The binder covers a patch of β-strands and flanking loops on a plasmid stabilization system protein from Methanolacinia, where hydrophobic side chains lie among lysines, arginines and histidines. It is a 69-residue minibinder that meets this surface with its second and third helices. Every statement about binding here rests on a computed assessment of a modelled structure, with nothing measured.

Target sequence: MNNIFSLVYGTDFKLKLKKICRNDKRFCNQIENKIVLIQENPKSGKAMKSVLKGTRRIHAGHYAIFYGIDYETRKIILMNIGHYDRLYTKK

Starting binder: MIEAVKRELRRQYGERPKGALGPVDDIAPLVKKYAAEKGKVTEEDERLLIEELIEIQEDFEAELAAEAQ

The predicted pose of the binder on its target:
Amino acid sequence: MNNIFSLVYGTDFKLKLKKICRNDKRFCNQIENKIVLIQENPKSGKAMKSVLKGTRRIHAGHYAIFYGIDYETRKIILMNIGHYDRLYTKK
Amino acid sequence: MIEAVKRELRRQYGERPKGALGPVDDIAPLVKKYAAEKGKVTEEDERLLIEELIEIQEDFEAELAAEAQ
Repeated sequence: MNNIFSLVYGTDFKLKLKKICRNDKRFCNQIENKIVLIQENPKSGKAMKSVLKGTRRIHAGHYAIFYGIDYETRKIILMNIGHYDRLYTKK
Repeated sequence: MIEAVKRELRRQYGERPKGALGPVDDIAPLVKKYAAEKGKVTEEDERLLIEELIEIQEDFEAELAAEAQ
């Protein structure tokens, strides 16, 4: 029935996602779609190194999702969302 | 540790205007978890984190450039 990883929403992730979805439905949808992608393919994000080893990141539009994988419990731990402020990013 | 890392990233990448919630602030909780688990954060740990954050920023910028094509 369920062959995908389940989700654990970290406190920081949950708060930031709630704010984004209230203020910007377009990016809300993009982030939700990326969460589904992570559930289907947990290794799709890029693995981090050294101090941050054990976490991965993947971007959704102007946001980066930081997450970890718990293979023993088959859970995706959604840790935080970063964003690259669209008001600044380019010319 | 976080402030020292921010100073070095600003030195290498320059100032970011308002809304600079770049990857540094977004990973700060993860860095704090590492420090708590290790007990003591060394200057080497700070240098390694700076290098990793620079790589993260460069990767993100490359991904944006590739998607713009």

Each mutant is compared with the parent, the best design up to that point.

## Mutant 1: D26->E and E55->L

Binder D26, in helix 2, forms a salt bridge with target K16 and contacts N80, G82 and H83; binder E55, in helix 3, pairs with target K49. Together the mutations are predicted to be damaging. No reliable pose emerges, so the cause stays open.

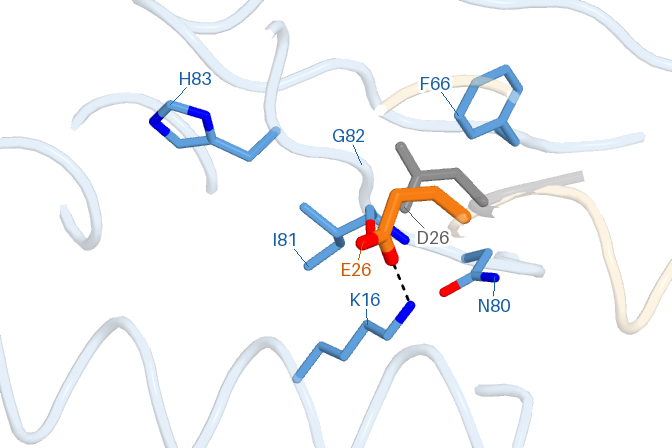
D26->E, with the old side chain gray, the new one orange, and target K16, N80, G82 and H83 blue. Here and below, any dashes link polar atoms that lie close in one sampled model; the description keeps to bonds found in a majority of the models.

## Mutant 2: L21->Y

L21, in helix 2, has no consistent contact with the target. Tyrosine is predicted to be tolerated, and the parent stays. The mutant's placement is too uncertain to say what the ring touches.

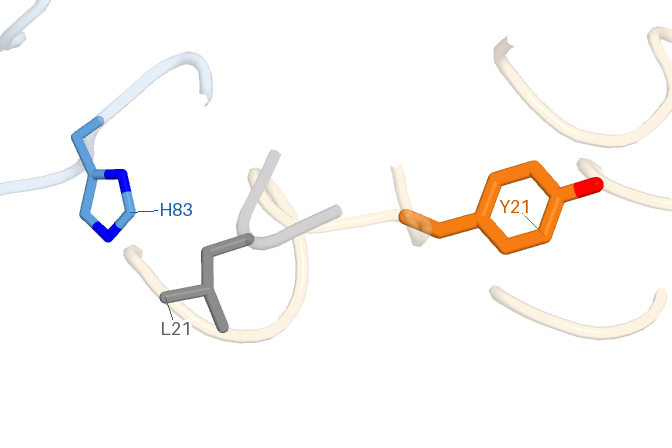
L21->Y near target H83, with the mutant laid onto the parent's pose.

## Mutant 3: P23->V and E52->D

P23, in helix 2, rests against target Y84. Binder E52, in helix 3, touches target M48, K49 and L52 and hydrogen-bonds to the K49 backbone. The pair is predicted to be strongly advantageous, and both are carried forward.

In a shifted pose, valine reaches target F66 and G82 as well as Y84, while aspartate keeps the backbone bond and adds a salt bridge to K49. Fuller packing and a better-placed charge may both contribute.

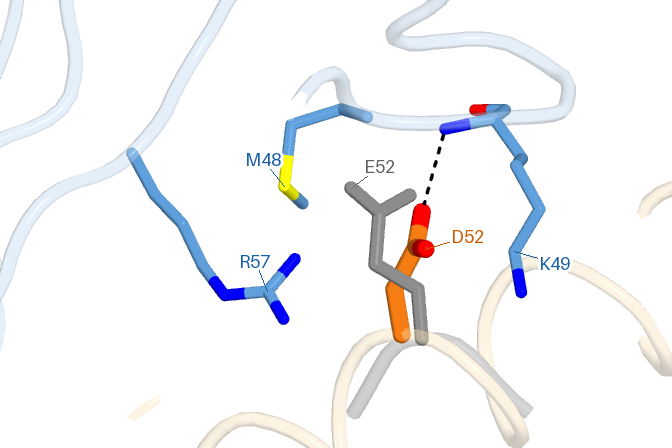
E52->D beside target M48, K49 and R57, with the old binder laid onto the new pose.

## Mutant 4: E61->D

E61, in helix 3, only grazes target Y88. Shortening it is predicted to be neutral, so glutamate remains. Aspartate finds no lasting partner, and binder D26 loses a salt bridge to target R86, suggesting that neither contact matters much.

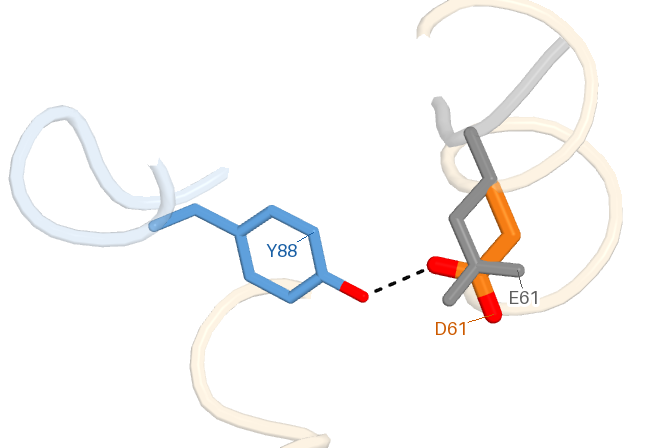
E61->D near target Y88.

## Mutant 5: Y34->L

In the parent, Y34 of helix 2 lies against target L52 and T55. Leucine is predicted to be advantageous and is kept. It still touches target L52, as binder L49 now does, and binder E67 gains contact with target H62. A smaller hydrophobic side chain may let the helices settle better around the target's leucine.

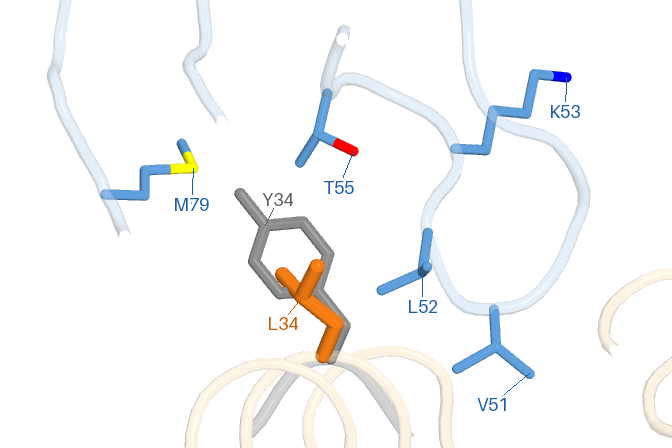
Y34->L among target V51, L52, T55 and M79.

## Mutant 6: L48->M

L48, in helix 3, leans on target K49 and S50. The prediction is that methionine is tolerated, without a gain to carry forward. It touches the same residues, as might be expected of a similarly sized nonpolar chain.

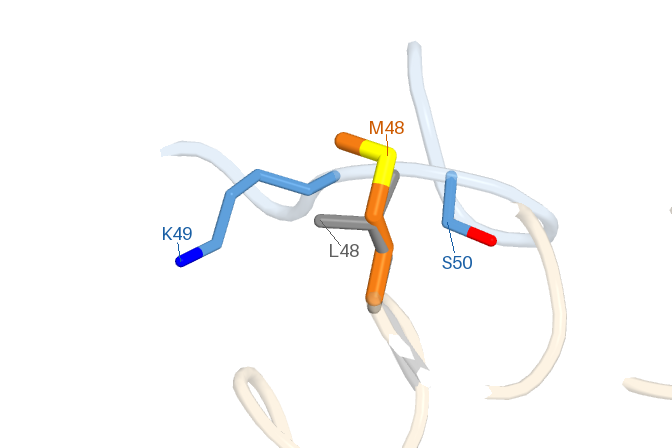
L48->M beside target K49 and S50.

## Mutant 7: D52->E

Binder D52 touches target M48 and holds K49 by both backbone and charge. Restoring glutamate is predicted to be damaging. The backbone bond survives, but target K49 loses its salt bridges to binder positions 51, 52 and 55. One extra methylene apparently upsets this acidic cluster, which supports a role for aspartate in mutant 3.

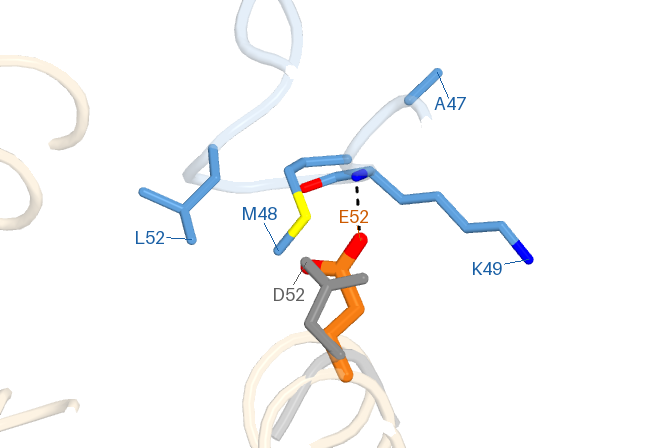
D52->E beside target M48, K49 and L52.

## Mutant 8: D26->S

Binder D26 now hydrogen-bonds with target K16 and H83, touches G82 and pairs with R86. Serine is predicted to be tolerated, leaving the parent unchanged. Both hydrogen bonds persist, and binder V23 adds a backbone bond to target H83, so the charge here seems dispensable.

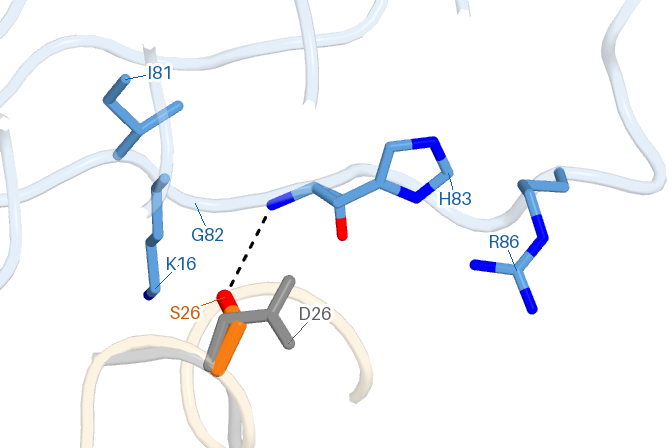
D26->S among target K16, G82, H83 and R86.

## Mutant 9: D26->N and L48->Q

Binder D26 has the contacts just described, and binder L48 rests on target K49 and S50. Placing amides at both sites is predicted to be damaging. Asparagine lacks the H83 bond that serine preserves, along with the R86 bridge, and glutamine loses K49. Either mutation could be responsible.

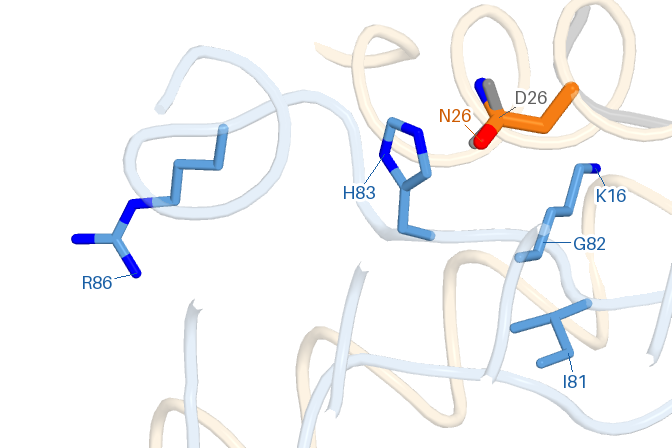
D26->N among target K16, G82, H83 and R86.

## Mutant 10: L30->N

L30, in helix 2, nestles against target F66 and M79. A damaging effect is predicted. Asparagine trades both contacts for a hydrogen bond to target N80, probably poor compensation for uncovering hydrophobic strand residues.

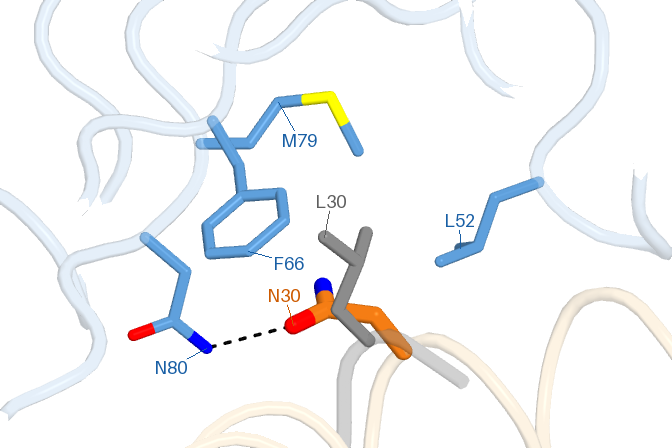
L30->N near target F66, M79 and N80.

## Mutant 11: D52->Y

Binder D52 sits against target M48 and offers its carboxylate to K49. Tyrosine is predicted to be severely damaging. Packing and the backbone bond remain, but the salt bridges around K49 vanish, as with glutamate. Added bulk and the missing charge may explain the larger penalty.

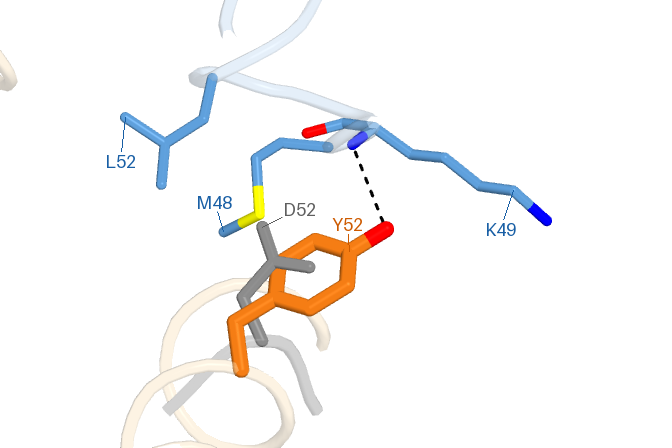
D52->Y beside target M48, K49 and L52.

## Mutant 12: D45->K and E55->W

In helix 3, D45 hydrogen-bonds to target S50, and binder E55 pairs with target K49 and R57. This combination is predicted to be damaging. Lysine merely brushes target S50 and V51, while tryptophan lies against K46 without either bridge. Removing acids beside a basic surface is a plausible cause, though the two effects cannot be separated here.

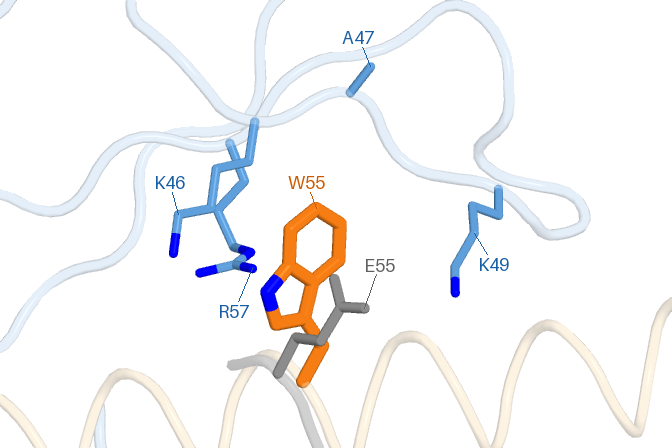
E55->W among target K46, K49 and R57.

## Mutant 13: Q57->W

Binder Q57, in helix 3, makes only glancing contact with target Y88. The mutation is predicted to be damaging. Tryptophan finds no stable partner on the target, and the contacts do not explain the decline.

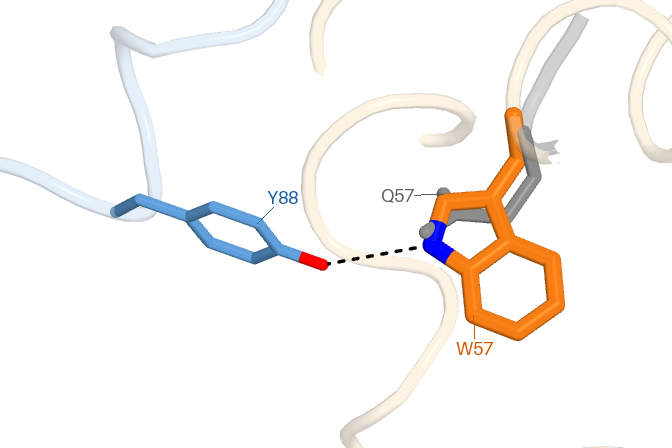
Q57->W near target Y88.

## Mutant 14: E67->W

E67, late in helix 3, touches and hydrogen-bonds to target H62. Here tryptophan is predicted to be damaging. It makes no consistent target contact, so giving up the histidine interaction may loosen this end of the helix.

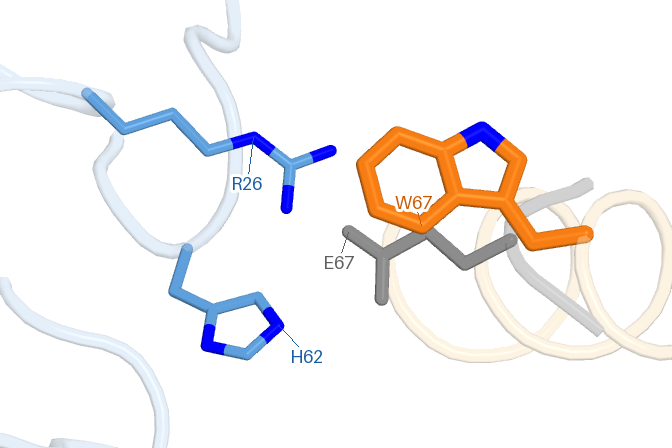
E67->W near target R26 and H62.

## Mutant 15: Q57->F

Binder Q57 still just skims target Y88. Phenylalanine is predicted to be highly advantageous and joins the parent. The ring itself scarcely reaches target Y84, but binder L21 and D25 now engage target Y88. The benefit may be indirect, with phenylalanine supporting a helix arrangement that the larger tryptophan does not.

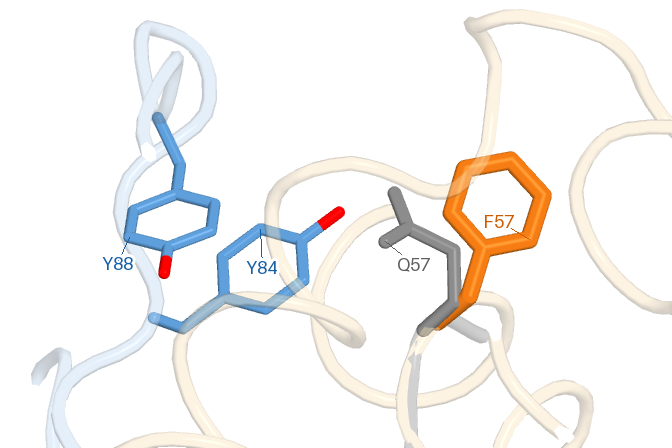
Q57->F near target Y84 and Y88.

## Mutant 16: D45->K

Binder D45, the hydrogen-bond partner of target S50, now changes alone. The charge reversal is predicted to be damaging. Lysine bonds to S50 through its backbone, and binder D52 loses its bridge to target K49. A positive charge probably suits this basic loop poorly, which could also account for part of mutant 12's result.

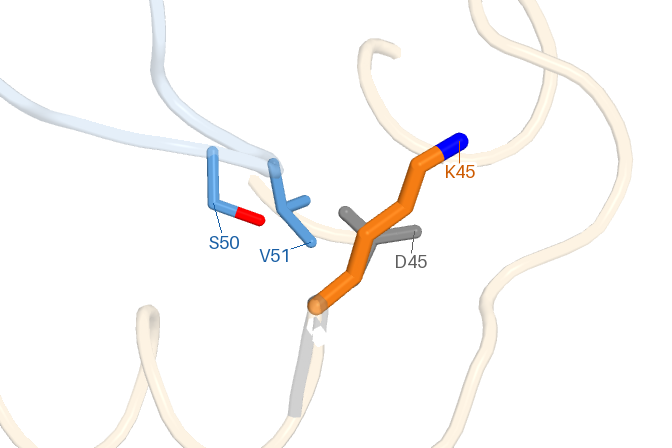
D45->K beside target S50 and V51.

## Mutant 17: I56->L

I56, in helix 3, presses against target R57. Its isomer leucine is predicted to be strongly damaging. That contact persists, but binder E63 loses its hold on target H59. Different branching may nudge the helix, although the contacts only partly explain so large an effect.

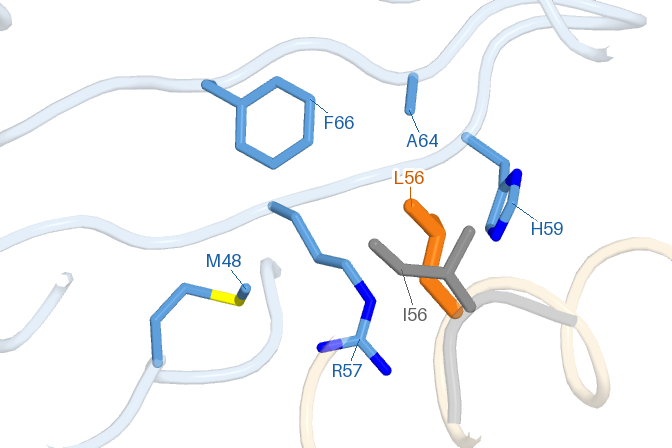
I56->L among target M48, R57, H59 and F66.

## What the target asks of a binder

The best design is mutant 15, carrying P23->V, Y34->L, E52->D and Q57->F. It is predicted to bind far better than the start, with a confidently modelled interface.

Final binder: MIEAVKRELRRQYGERPKGALGVVDDIAPLVKKLAAEKGKVTEEDERLLIEDLIEIFEDFEAELAAEAQ

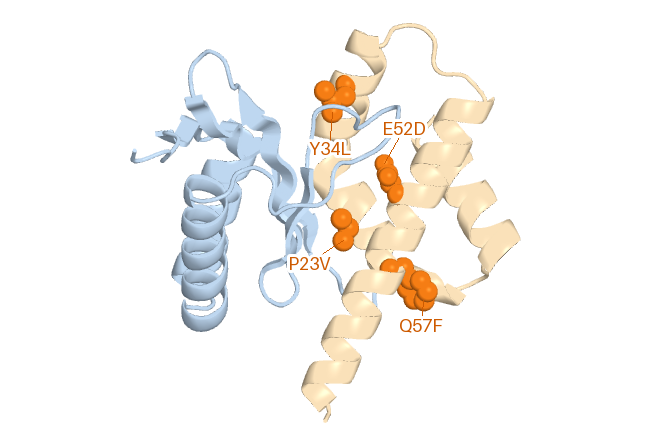
The final complex, with the target pale blue, the binder pale orange and side chains that differ from the start as orange spheres.

Along helix 2, the predictions favor aliphatic side chains: binder V23, I27 and L30 cover target F66 and its neighbors, and binder L34 meets target L52. Position 26 accepts aspartate or serine, both of which bond to the target's H83 backbone.

Along helix 3, they favor acids facing target K46, K49, S50 and R57, above all a short aspartate at binder position 52, accompanied by D45, E55 and D59. They also prefer isoleucine at 56 and phenylalanine at 57, while binder F60, E63 and L64 cover the region around target H59, H62 and Y84.

The predictions argue against asparagine at binder position 30, lysine at 45, longer side chains at 52, leucine at 56, and tryptophan at 57 or 67.